Student: What surface of the target does this minibinder cover?

Tutor: A largely hydrophobic, mostly helical patch, rich in aromatic side chains and bordered by lysines, on a glycerophosphodiester phosphodiesterase family protein from Arcobacteraceae.

Student: Here is the target: MDWLIQYPIAHRGLHMGFTIPENSNLAFKKALEKNYAIELDIRITKDNQVVVFHDKNLLRICASKKKIANQAYSNLKKFNLYHTSEKIPLLSEVLELINGQVPVLIEVKNYGTVGLFEELLSKELENYKGHFAVCSFNVEVINWFKQNKPDIKRGLIFGDLKKFQIKFYKIVFLYRLFTSKPDFISLDYKLLDTFLVNFCRFFNKPLVSWTIDSKKKLRKARHIVDNIIFENIKIKKDRS

And the starting binder: MTRQERQVAFVMEVYRGFSPEERRLMRVLFAKVYAANGGSPIIALFAEKIDDPEERAELKQAMAASLIERRRRQ

This is the structural model for those sequences.
Amino acid sequence: MDWLIQYPIAHRGLHMGFTIPENSNLAFKKALEKNYAIELDIRITKDNQVVVFHDKNLLRICASKKKIANQAYSNLKKFNLYHTSEKIPLLSEVLELINGQVPVLIEVKNYGTVGLFEELLSKELENYKGHFAVCSFNVEVINWFKQNKPDIKRGLIFGDLKKFQIKFYKIVFLYRLFTSKPDFISLDYKLLDTFLVNFCRFFNKPLVSWTIDSKKKLRKARHIVDNIIFENIKIKKDRS
Amino acid sequence: MTRQERQVAFVMEVYRGFSPEERRLMRVLFAKVYAANGGSPIIALFAEKIDDPEERAELKQAMAASLIERRRRQ
Repeated sequence: MDWLIQYPIAHRGLHMGFTIPENSNLAFKKALEKNYAIELDIRITKDNQVVVFHDKNLLRICASKKKIANQAYSNLKKFNLYHTSEKIPLLSEVLELINGQVPVLIEVKNYGTVGLFEELLSKELENYKGHFAVCSFNVEVINWFKQNKPDIKRGLIFGDLKKFQIKFYKIVFLYRLFTSKPDFISLDYKLLDTFLVNFCRFFNKPLVSWTIDSKKKLRKARHIVDNIIFENIKIKKDRS
Repeated sequence: MTRQERQVAFVMEVYRGFSPEERRLMRVLFAKVYAANGGSPIIALFAEKIDDPEERAELKQAMAASLIERRRRQ
């Protein structure tokens, strides 16, 4: 997994305000120009197309209340990202654009029935020759890859805990760690001062942290983690 | 000391520092993980190392029951 920790990871590509939208082909091109690894978010459409988009609905990015899961891709591709000419990409288009030039970290946003989305994703990844891993907040997604596609590197994303989970966060973490057996941990920056870092070290799990969006966070995280998922800051790459 | 023994020792240290409520929740969840994986050498070793014989027996019984439930669902 050396590729996971070698290059800083651009969160949703190398986006910039409203002019370079997150999770857009343009943001991915900008990340490629700077030789950053790319993190991106995927969802499944009503007609079973895998698209690159973070939110469950189009409100924040496209000013529409419509939900990704309720639309065919033919409808989704009509929306502009903010006020740009960028469209919601298919994952297949993004993978073709990246073409193995940099590593890709793929967050699977499935909070419904696990199986179909993961199988479709696996088929798209079957012939992709670049370095990549899948990750999710949903441990059942990671369990699906553990059982069905164990050769695909998988990450457990941990953070955004519900109120009752905060009290038992160590137990919740151990449960998810042991059931999903991830190849790496992607940990909320807010949890870097907790005992969870010690769990990652003792279980020999590479640790990345999100979202590093200030120099202060960068300085702190670099003493703790193996790599960062960043946005809205300039960072020096380890390799020139 | 093996990697598994080191990992179990670390998890046991955390377990011993838990409240009774936390220890019970951890035992319940570890039994579920054990069944989901079709067994787990780390969880089995952890269960053997529990100091309190009542807690140890409870986890072992839950591990066995969880495997039976897993087979019924398959």

How do they meet?

Tutor: The binder's first helix lies against target F195, F199, F202 and F203. Its second runs along target F168, I171, L174, Y175 and F178. Every structure, gain, loss and tie here is computed rather than measured. Each design is compared with the template, the best so far.

Student: If F10→V + E22→M were made in the binder, would binding suffer?

Tutor: Yes, it is predicted to suffer. F10 lies among target F195, N198, F199 and F202, and E22 against F168 and I171. Valine may be too small to replace the ring, but the variant cannot be placed reliably, and neither edit can be singled out.

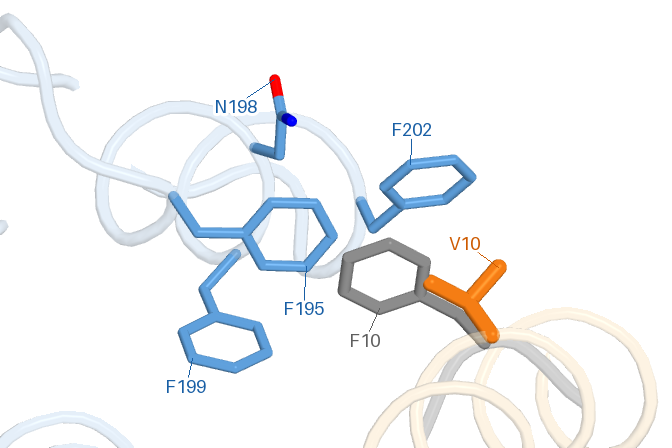
F10→V laid onto the template's pose near target F195, F199 and F202, with the old side chain gray, the new one orange and target residues blue. These views use one predicted model apiece and draw its polar contacts as dashes; only those that persist from model to model count as bonds in the text.

Student: Does E21→A + E22→Y make it bind better?

Tutor: No, predicted binding is worse. E21 only grazes target K167 and F168. Removing both acids near that lysine might hurt, but the new contacts are uncertain.

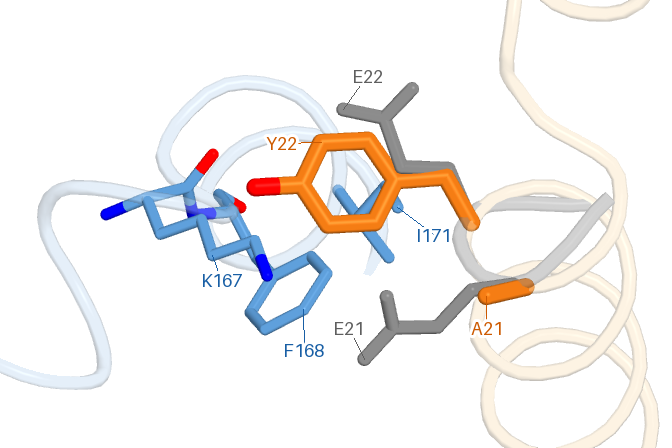
E21→A + E22→Y laid onto the template's pose near target K167, F168 and I171.

Student: Would Q7→E + F18→Y be preferred over the template?

Tutor: No, the template is expected to bind better. Q7 rests on target F203, and F18, in a loop, on K170 and I171. A new charge or hydroxyl could be costly to bury there, though no dependable pose emerges to show it.

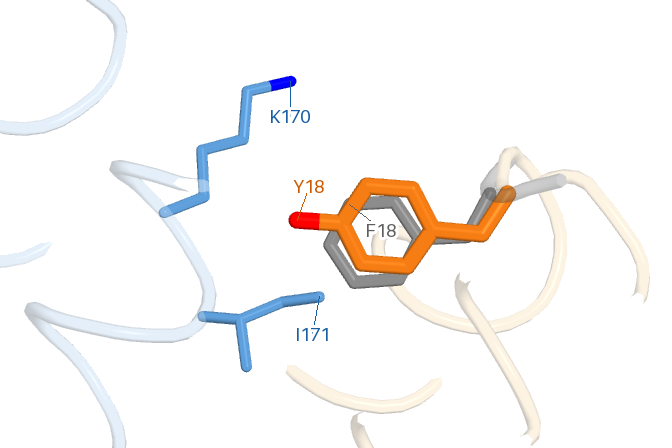
F18→Y beside target K170 and I171.

Student: Would binding suffer with E21→K + E22→D?

Tutor: Yes, the prediction is worse. Lysine brings positive charge near target K167, and aspartate shortens the chain lying against F168 and I171. With the placement unresolved, both remain guesses.

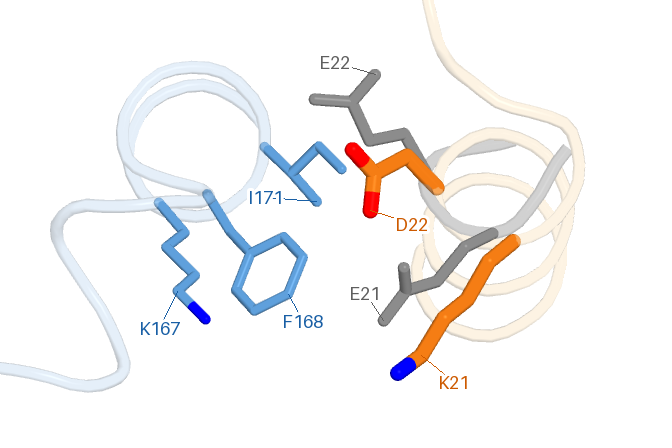
E21→K + E22→D beside target K167, F168 and I171.

Student: Does E22→M + M26→I improve binding?

Tutor: No, predicted binding falls sharply. M26 only brushes target I171 and L174. Isoleucine's branching may fit this helix poorly, but E22 changes too, and the pose is unreliable.

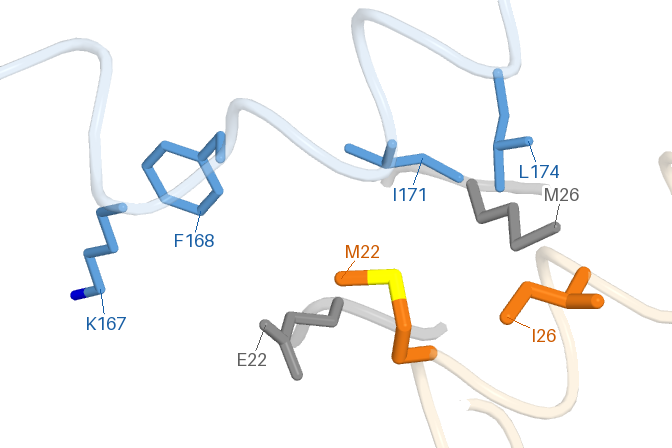
E22→M + M26→I beside target F168, I171 and L174.

Student: Would E22→L alone be preferred?

Tutor: No, the template is strongly favored in the prediction. Leucine looks suited to target F168 and I171, yet the binder has no trustworthy placement. I infer that glutamate offers something beyond nonpolar contact.

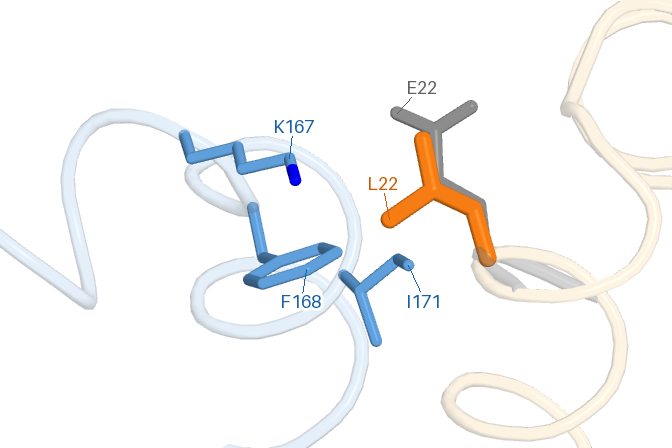
E22→L laid onto the template's pose near target K167, F168 and I171.

Student: If V11→L were made, would binding suffer?

Tutor: No, it is predicted to improve greatly. Valine touches target F203, while leucine reaches L174 as well, plausibly filling a hydrophobic gap between two target helices. Binder I43 also gains contact with target F178 as F30 loses it. This becomes the template.

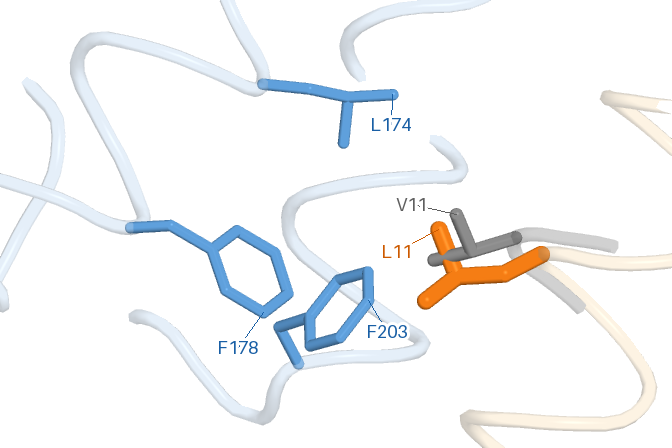
V11→L among target L174, F178 and F203.

Student: Does A31→G + V33→A bind better?

Tutor: Yes, predicted binding goes up. Position 31 has no lasting target contact either way. Position 33 keeps target Y175 but loses F178, while binder F30 gains L174 and F178, and M26 gains I171. A smaller side chain may let the helix settle closer, though the credit can't be divided. Both edits carry forward.

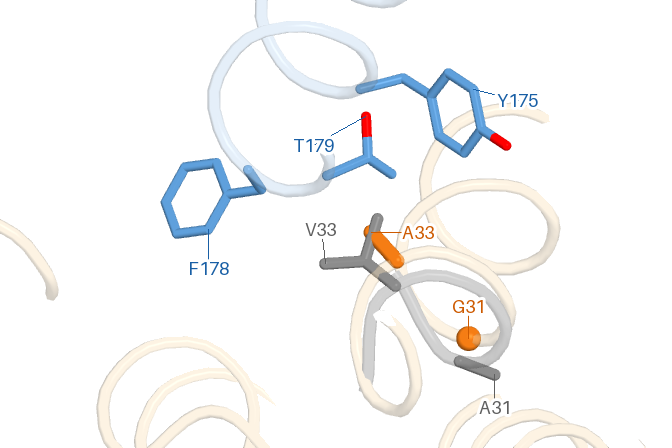
A31→G + V33→A, with target Y175, F178 and T179.

Student: Would F10→E + A36→E be preferred?

Tutor: No, the template is expected to bind far better. E10 abandons the target's phenylalanine cluster and just skims N198. The binder shifts, and L11 loses target L174. E36 trades contact with T179 for a salt bridge to K181, and Q7 finds new hydrogen bonds, but these apparently cannot repay the lost hydrophobic burial.

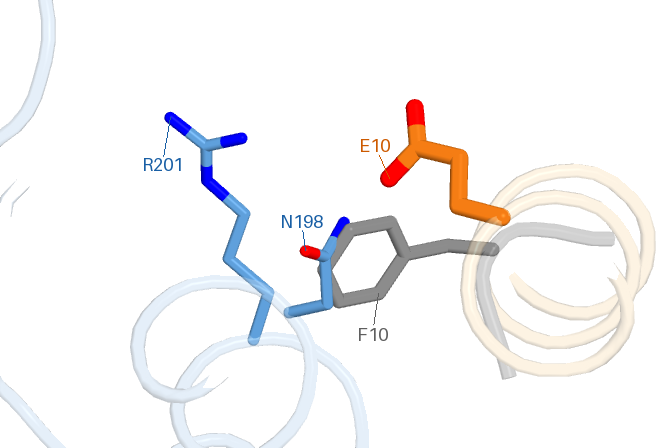
F10→E near target N198 and R201, with the old binder laid onto the new pose.

Student: Would I42→E + E58→Q hurt binding?

Tutor: No, computed binding improves. Position 42 goes from resting on target F178 to hardly meeting it, while binder L11 and A33 gain that ring, and A33 gains T179. Position 58 stays off the interface. Repacking around F178 may help, but the contacts don't reveal which edit matters. Both join the template.

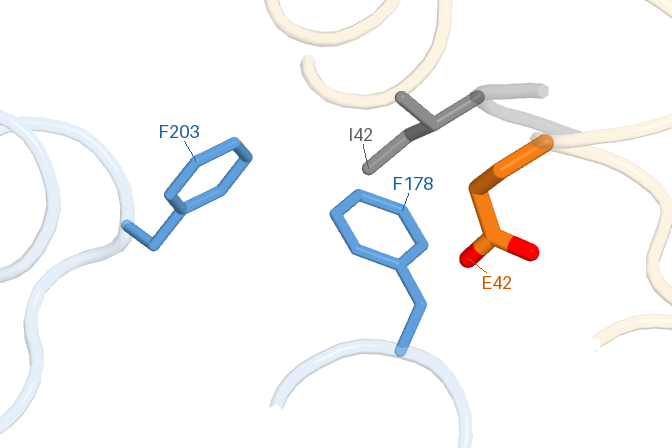
I42→E near target F178 and F203.

Student: Does L11→S + F30→M bind better?

Tutor: No, it is predicted to bind far worse. Both positions keep target F178 but lose L174, and position 11 also loses F203. Small, polar serine probably leaves a hollow, and methionine lacks the ring's broad face. A new salt bridge from binder E42 to target K181 doesn't rescue the design.

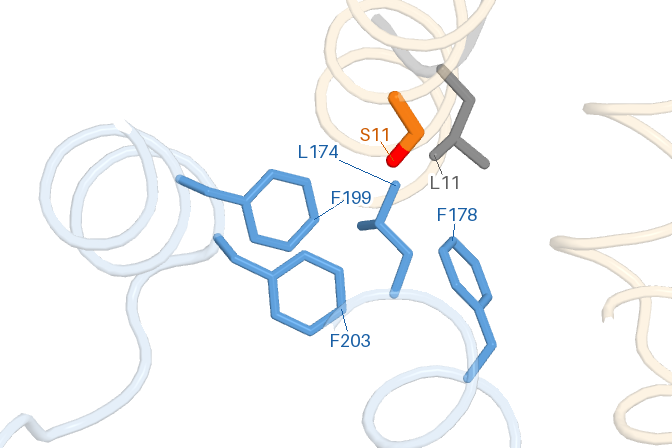
L11→S among target L174, F178, F199 and F203.

Student: Would R6→L + L11→A be preferred?

Tutor: No, the prediction favors the template. L6 reaches target F202 and F203, where arginine made no regular contact. But A11 loses L174 and F203, binder F10 loses F202, and V14 trades F199 for L174 and F195. The added contacts seem not to replace a well-filled center.

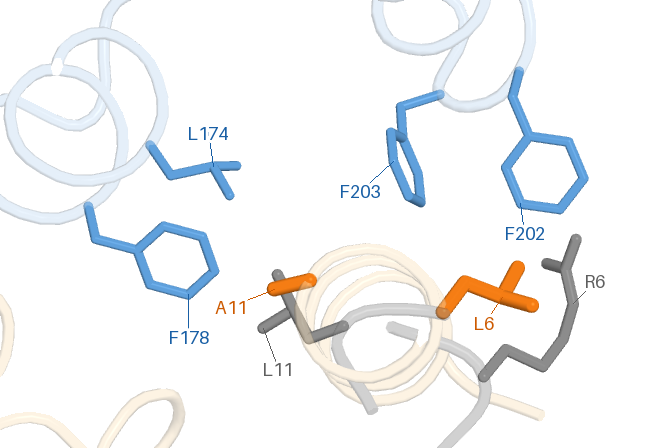
R6→L + L11→A near target L174, F178, F202 and F203.

Student: If E21→M were made, would binding suffer?

Tutor: No, it is expected to hold about steady. E21 now leans on target F168, which methionine only grazes, and binder A36 loses a backbone hydrogen bond to Q147. This edge position seems tolerant. The template keeps E21.

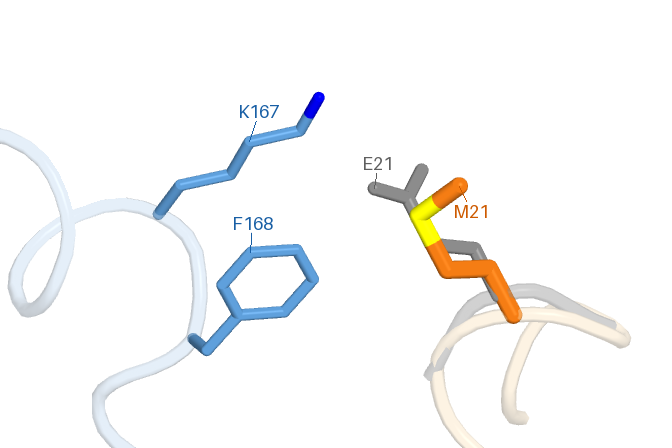
E21→M beside target K167 and F168.

Student: Does L11→M + L29→F improve binding?

Tutor: No, predicted binding drops steeply. M11 keeps target L174 and F203 but loses F178. F29 adds I171 to its contact with Y175, yet binder L25 loses I171 and A33 loses Y175. The ring may crowd its neighbors, or methionine may fit less snugly than leucine.

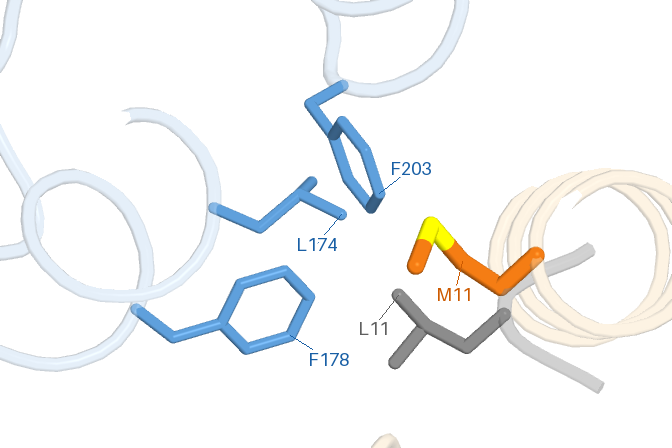
L11→M among target L174, F178 and F203.

Student: Would E22→N be preferred?

Tutor: No, the template is predicted to bind better. Asparagine still touches target F168 and I171, so the contacts don't explain it. Glutamate's length and charge together might matter, with K167 nearby, which would fit every replacement tried here.

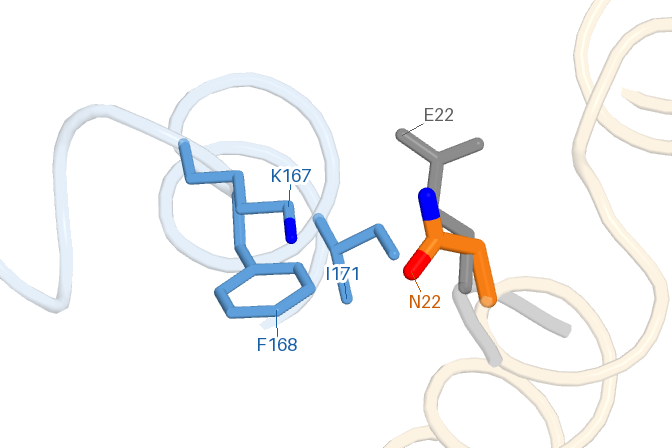
E22→N beside target K167, F168 and I171.

Student: Would F10→L + E42→S hurt binding?

Tutor: Yes, badly, in the prediction. L10 keeps target F199, F202 and F203 but loses F195, and position 42 remains marginal at F178. Binder A36 and N37 lose hydrogen bonds to Q147 and T179. Losing the aromatic ring is a likely cause, though serine may contribute.

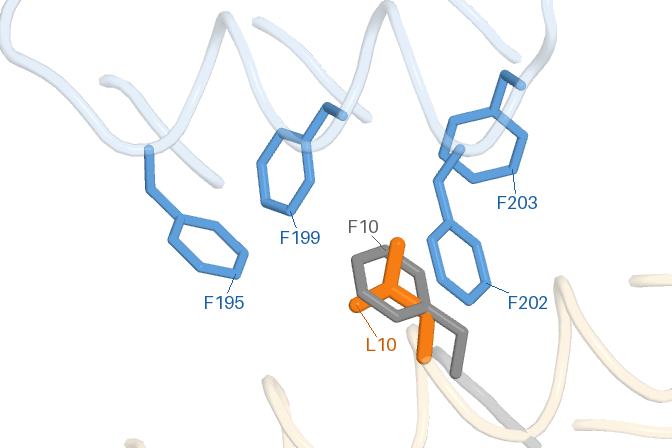
F10→L among target F195, F199, F202 and F203.

Student: Which design is best overall?

Tutor: The one carrying V11→L + A31→G + V33→A + I42→E + E58→Q. It is predicted to bind far better than the start, with a confidently modelled interface.

Its sequence is: MTRQERQVAFLMEVYRGFSPEERRLMRVLFGKAYAANGGSPEIALFAEKIDDPEERAQLKQAMAASLIERRRRQ

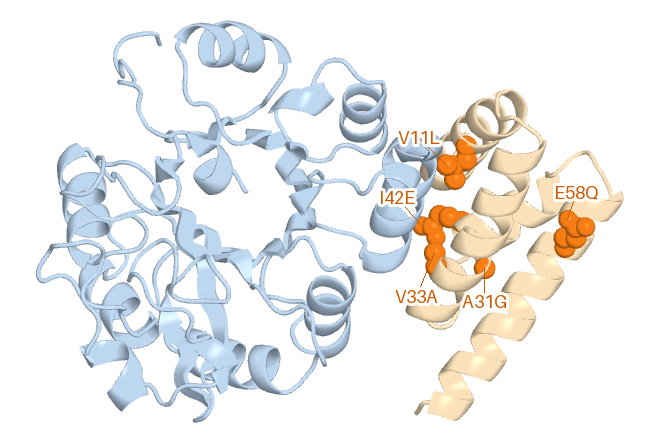
The final complex, with the target pale blue, the binder pale orange and side chains that differ from the start as orange spheres.

Student: So what does this target want from a binder?

Tutor: The predictions favor a closely fitted hydrophobic center. Leucine at binder position 11, bridging target L174, F178 and F203, has the clearest support. They also favor keeping F10 in the target's phenylalanine cluster, F30 against L174 and F178, and a small residue at 33, although those were only changed in pairs.

Toward the edges, they favor glutamate at 22, beside target F168 and I171, while 21 tolerates methionine. The best design also keeps F18, L25 and L29 along the hydrophobic strip, and N37 hydrogen bonding to target K146 and the backbone of F178 and T179. The predictions argue against shrinking 10 or 11, making either polar, giving up central contacts for a peripheral salt bridge, or assuming that a hydrophobic neighbor always calls for a more hydrophobic side chain.